Client: The target is sulfur carrier protein CysO: MKMKITVRAFADYREIIGKEMELLLPAEKTIGGLLADLGDRYPNLRREMFTPAGELKEFINIFINGRNIAFLKNMATPLSDGDIIALFPPVAGG

The starting minibinder is: SKEEKELEELKDAVLFAAEQAKKSGDKKILDELRIYLKKQWKRHRKSLSKEGKKQFKEIVELYKKLFKEINQ

A model of the two together, with the target as the first chain:
Amino acid sequence: MKMKITVRAFADYREIIGKEMELLLPAEKTIGGLLADLGDRYPNLRREMFTPAGELKEFINIFINGRNIAFLKNMATPLSDGDIIALFPPVAGG
Amino acid sequence: SKEEKELEELKDAVLFAAEQAKKSGDKKILDELRIYLKKQWKRHRKSLSKEGKKQFKEIVELYKKLFKEINQ
Repeated sequence: MKMKITVRAFADYREIIGKEMELLLPAEKTIGGLLADLGDRYPNLRREMFTPAGELKEFINIFINGRNIAFLKNMATPLSDGDIIALFPPVAGG
Repeated sequence: SKEEKELEELKDAVLFAAEQAKKSGDKKILDELRIYLKKQWKRHRKSLSKEGKKQFKEIVELYKKLFKEINQ
């Protein structure tokens, strides 16, 4: 059974993946799995979001239905059918 | 500037979160947004310019305005 997920990109991420996309994902996919899949499809997004070691860079903001994953289970947060994911680049990258 | 652009992105995140809170009625989104803004201030306040601090404070005022609108 597949889930329909909407991904909204903001700021510079829009240049890479567009403003919004819908994806069909297998059940039990996590936000971490989704981001890995996007990084495989969009190498520039992978470079912006992940360290060379494959870890998510600090200060990247990922929201599921308006809630930052920092208040959920982080990369292990499970996705549900109809979820809206928002990807924001880091704030004040100084 | 890079700082100004990144603060506009924070503003967009606040607007997105407020939109989701209004749509779903989930009040935890606003509470979490407040905590998130406090964390971002603590992390970045020493590196922000005078103009960046002013812009950050304007984003906090936007949050407060949206909070009132959603809870009325």

Consultant: Every structure here, and every gain, loss or unchanged result, is computed rather than measured.

Client: What does F16→R, in the binder's first helix, do?

Consultant: The modelled interaction gets weaker. F16 lies against the target's R8, G66, I84 and A86, whereas the mutant has no reliable placement. Arginine probably suits this largely nonpolar patch poorly and may repel R8.

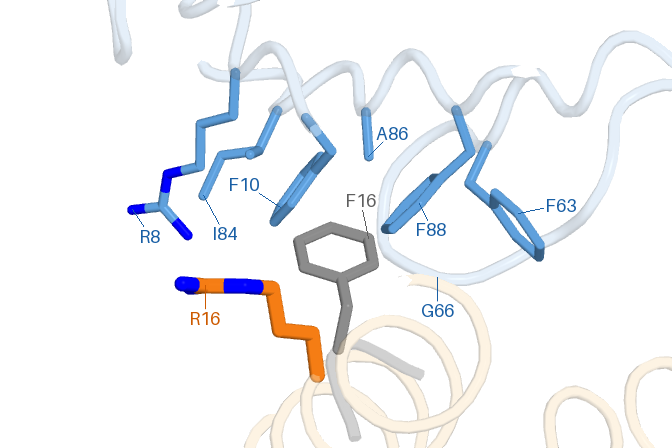
F16→R near target R8, I84 and A86, with the old side chain gray, the new one orange and target residues blue. Each close-up shows one of several predicted models, with close polar atoms joined by dashes; only those that persist from model to model count as bonds in the text.

Client: And Y36→F, in the second helix?

Consultant: Predicted strength is about the same, so the start remains the baseline. Removing the hydroxyl costs a hydrogen bond to target N61, but the ring still rests against that residue. The bond appears dispensable.

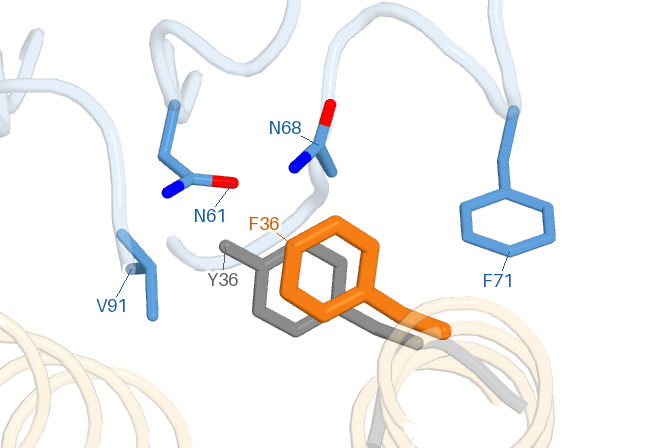
Y36→F beside target N61, N68, F71 and V91.

Client: What about E32→R, on the same helix?

Consultant: It weakens the modelled interaction. E32 forms a salt bridge with target R67 and touches F71. The mutant cannot be placed with confidence, plausibly because two positive charges would now meet.

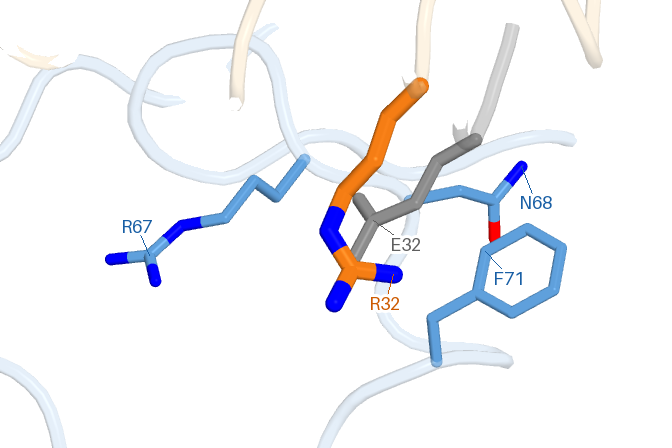
E32→R with target R67, N68 and F71.

Client: How does K5→Y/F16→K, in the first helix, fare?

Consultant: Predicted binding is weaker, with no trustworthy pose. Tyrosine cannot keep K5's salt bridge to target D12, and lysine brings charge to the patch F16 covered. Either could be responsible.

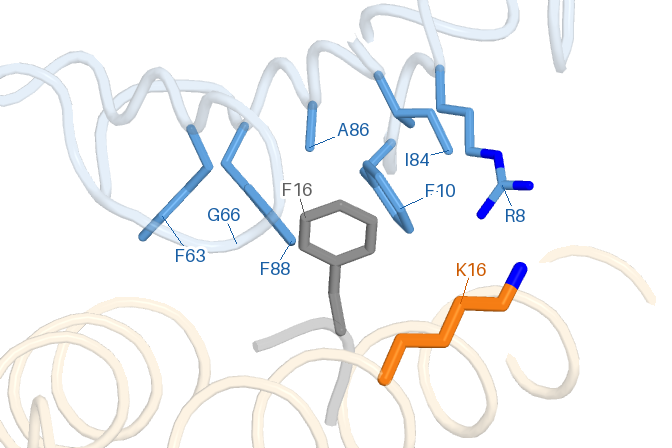
F16→K among target R8, F10, F63 and F88.

Client: And F16→I/E32→R, one in each helix?

Consultant: Again the modelled interaction weakens, and the binder's position is uncertain. The charge reversal at 32 is harmful alone, so this says little about isoleucine at 16.

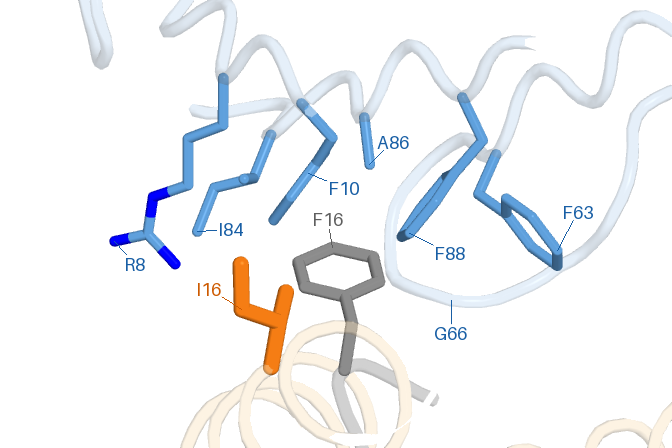
F16→I facing target R8, I84 and A86.

Client: What happens with R43→A, in the second helix?

Consultant: The modelled interaction holds roughly level, and the baseline stays. Contact with target F59 goes, as does binder E6's hydrogen bond to the target's A92 backbone. Meanwhile, binder Y36 and Q40 reach target F63 and V91, respectively, which may compensate.

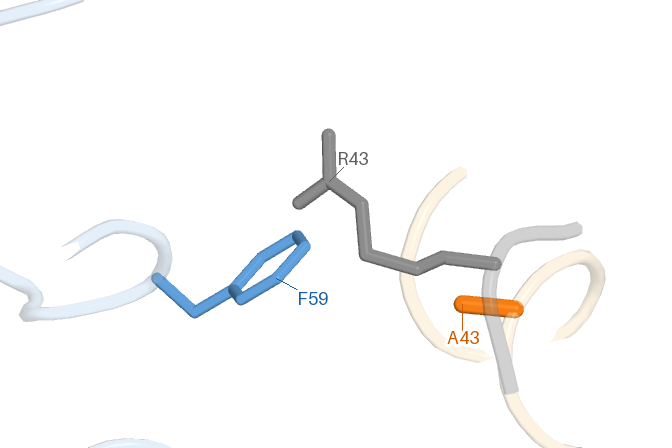
R43→A next to target F59.

Client: What about D12→I/I29→D, spanning both binder helices?

Consultant: This pair gives a weaker modelled interaction and no dependable pose. Binder D12 only grazes target F10 and F88, while I29 sits against target G66 and R67. Losing that packing may matter, but the mutations are not separated.

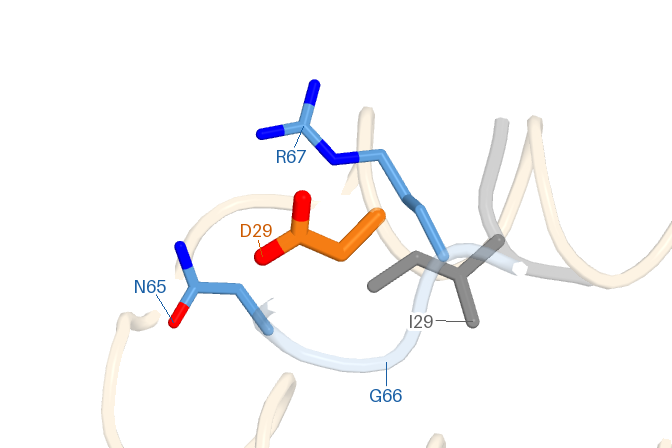
I29→D by target N65, G66 and R67.

Client: And D26→Y/I29→H, in the binder's loop and second helix?

Consultant: Binding is predicted to weaken. In the baseline, D26 just brushes target R67, which I29 also contacts. Two rings might crowd that target loop, though the mutant's placement is too uncertain to tell.

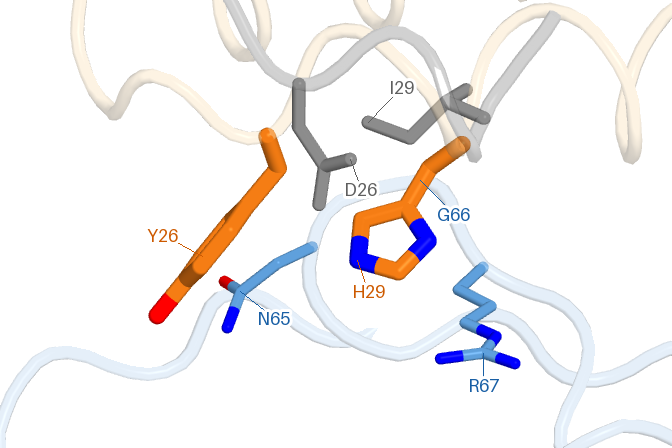
D26→Y/I29→H around target N65, G66 and R67.

Client: How about F16→W/I29→N?

Consultant: The modelled interaction comes out weaker, without a clear pose. Tryptophan may be too bulky for the space F16 fills, or asparagine too polar to replace I29 against target G66 and R67. The start is still the baseline.

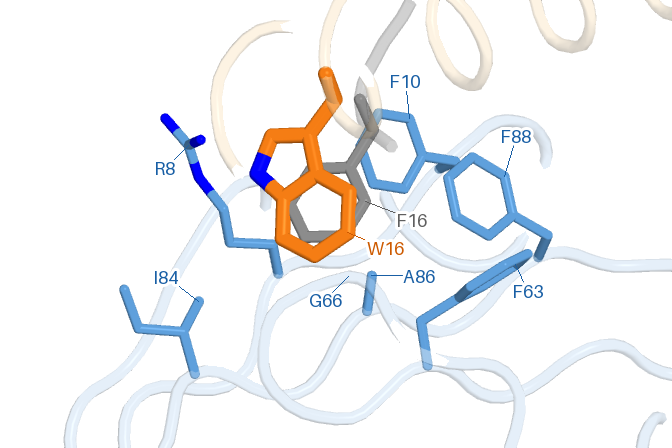
F16→W amid target F10, F63, I84 and F88.

Client: What does A13→I do in the first helix?

Consultant: The modelled interaction gets far stronger, and this becomes the baseline. Both side chains touch target F63 and F88, but the larger isoleucine probably fills the space over these aromatic strand residues more fully. Binder E9 also trades target A11 for F88 and V91, while binder E6 loses its hydrogen bond to target A92.

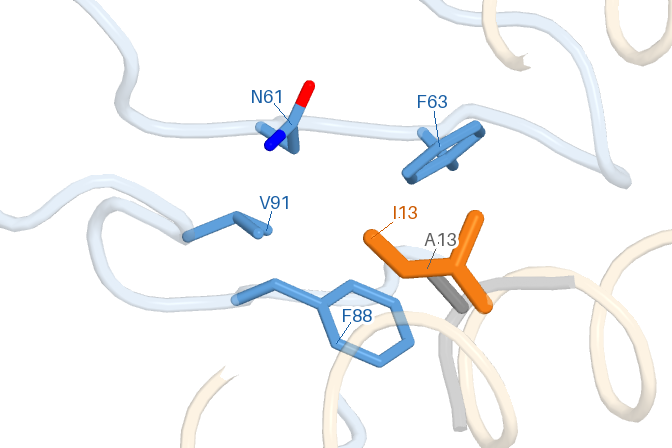
A13→I against target N61, F63, F88 and V91.

Client: On that baseline, what about K28→R/Y36→F in the second helix?

Consultant: Together they strengthen the modelled interaction, and both are carried forward. R28, like the lysine, touches target R67 despite their like charges, and F36 keeps contact with target N61 without the hydrogen bond. Binder I13 gains target N61 and binder F16 gains target G66, while binder I29 leaves R67. Y36→F alone is neutral on the starting design, but the background differs here, so neither mutation gets sole credit.

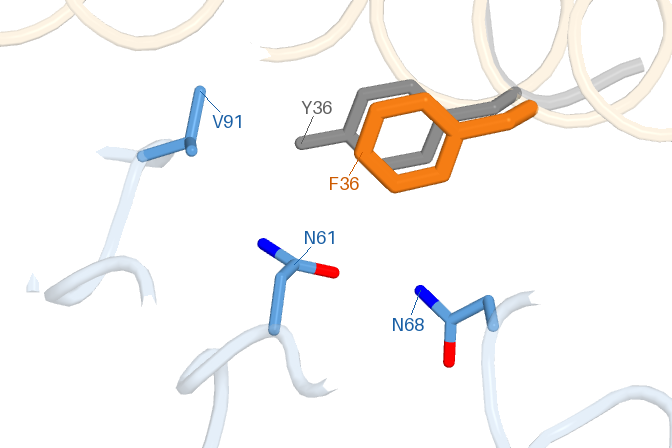
Y36→F with target N61, N68 and V91.

Client: And K5→I/E32→W?

Consultant: The modelled interaction is far weaker. Position 5 has no lasting target contact before or after. W32 gives up the salt bridge to target R67, instead hydrogen bonding to N61 and lying against F63 and F88. The binder shifts: its D12 now pairs with target R14, but its E6, E9 and I13 lose target V91, P89 and N61, respectively. The new contacts apparently cannot replace the old.

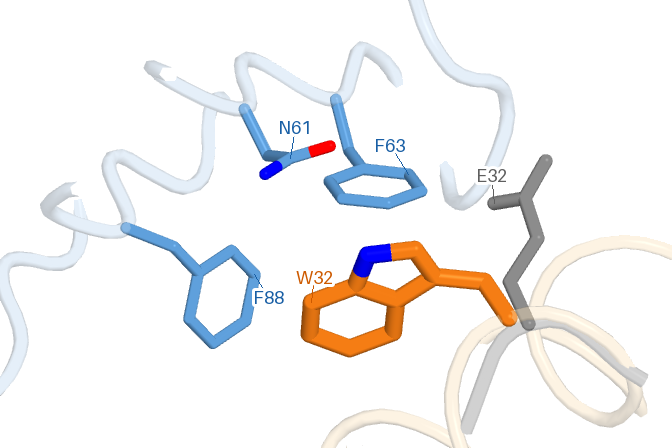
E32→W near target N61, F63 and F88, with the old binder laid onto the new pose.

Client: What comes of I29→M, in the second helix?

Consultant: Predicted binding gets weaker. Methionine keeps target G66 and adds R67, but binder I35 loses target F71. Reaching further at one spot may disturb packing along the helix.

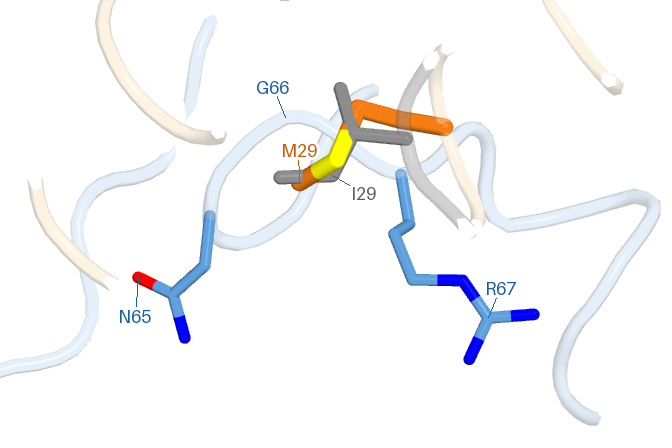
I29→M beside target N65, G66 and R67.

Client: And E32→I by itself?

Consultant: It makes the modelled interaction much weaker, leaving no credible pose. Isoleucine might still touch target F71 but cannot form a salt bridge with R67. With the arginine and tryptophan mutants, this suggests the negative charge matters.

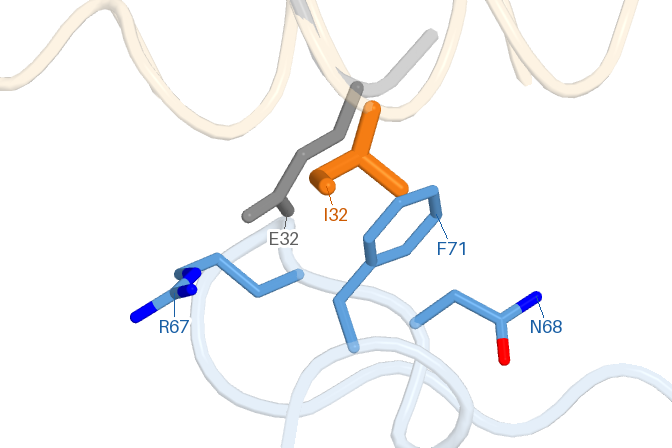
E32→I near target R67, N68 and F71, with the mutant laid onto the baseline's pose.

Client: How does E9→I/Q20→M, in the first helix, compare?

Consultant: The modelled interaction grows stronger, making this the baseline. I9 keeps the glutamate's contacts with target P89 and V91 and adds A11 and F88. M20 retains target N65 and G66 and also reaches I84. Both put nonpolar side chains against nonpolar surface, a likely benefit, though their shares are unknown.

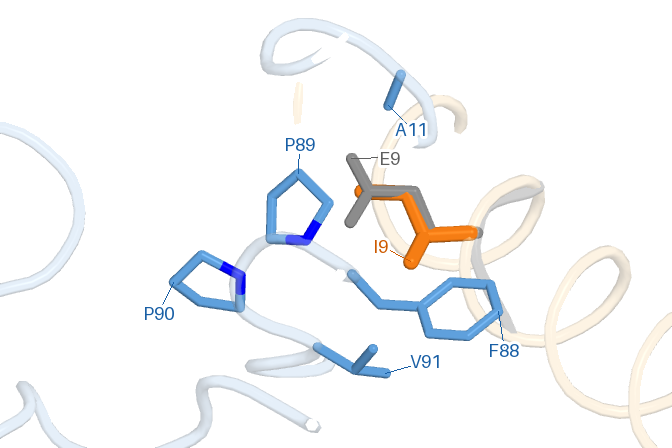
E9→I among target A11, F88, P89 and V91.

Client: What about F16→M/M20→E?

Consultant: Predicted strength is essentially unchanged, so neither is kept. M16 holds target F10, F63, A86 and F88 but loses R8, G66 and I84. E20 gives up target I84 and forms a salt bridge with R8, which may offset the reduced packing.

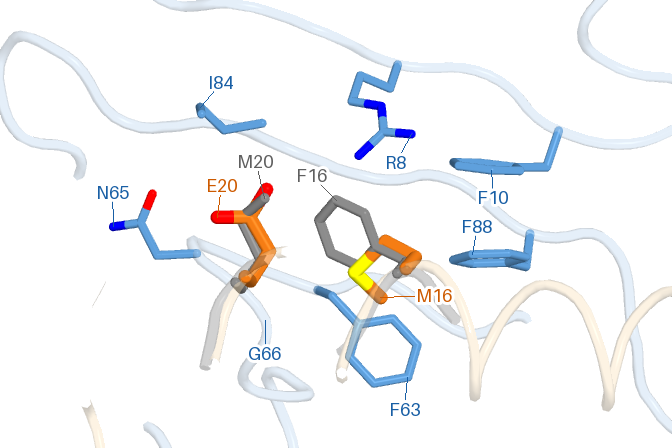
F16→M/M20→E with target R8, F63, N65 and I84.

Client: And D12→E, in the binder's first helix?

Consultant: The modelled interaction stays about as strong, and the baseline stands. Aspartate touches target F10 and F88, glutamate only F10, so that contact with F88 seems to matter little.

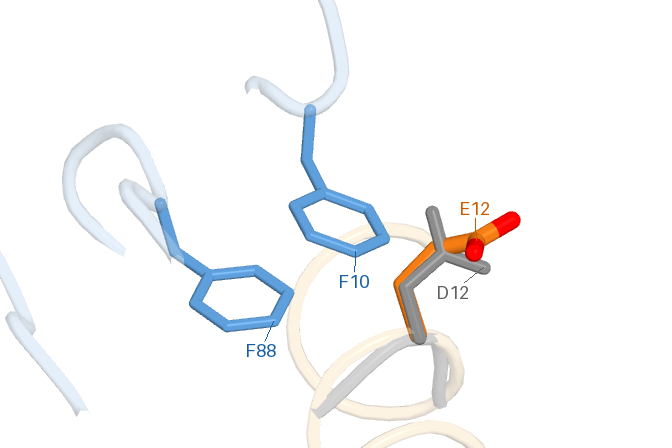
Binder D12→E beside target F10 and F88.

Client: Which design ranks highest overall?

Consultant: The one carrying E9→I/A13→I/Q20→M/K28→R/Y36→F, with a confidently predicted interface and a far stronger modelled interaction than the start: SKEEKELEILKDIVLFAAEMAKKSGDKRILDELRIFLKKQWKRHRKSLSKEGKKQFKEIVELYKKLFKEINQ

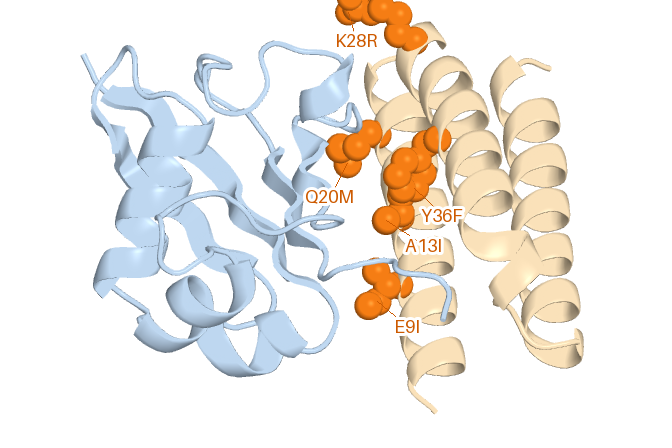
The whole final complex, with the target pale blue, the binder pale orange and side chains that differ from the start as orange spheres.

Client: What does this target want from a binder?

Consultant: The predictions favor a nonpolar face on the first helix, formed by I9, I13, F16 and M20, covering the target's surface around F63, I84, F88 and V91. Isoleucine at 13 is the clearest single gain. At 16, methionine is tolerated alongside E20, but positive charge is best avoided.

On the second helix, they favor glutamate at 32, paired with target R67, over a positive or hydrophobic residue. Isoleucine is preferred at 29, although only methionine is compared with it in isolation. R28 and F36 help as a pair, while the hydroxyl at 36 and the long side chain at 43 appear optional. In these models, added nonpolar bulk pays off over the target's hydrophobic patch, but not at the expense of the salt bridge to R67.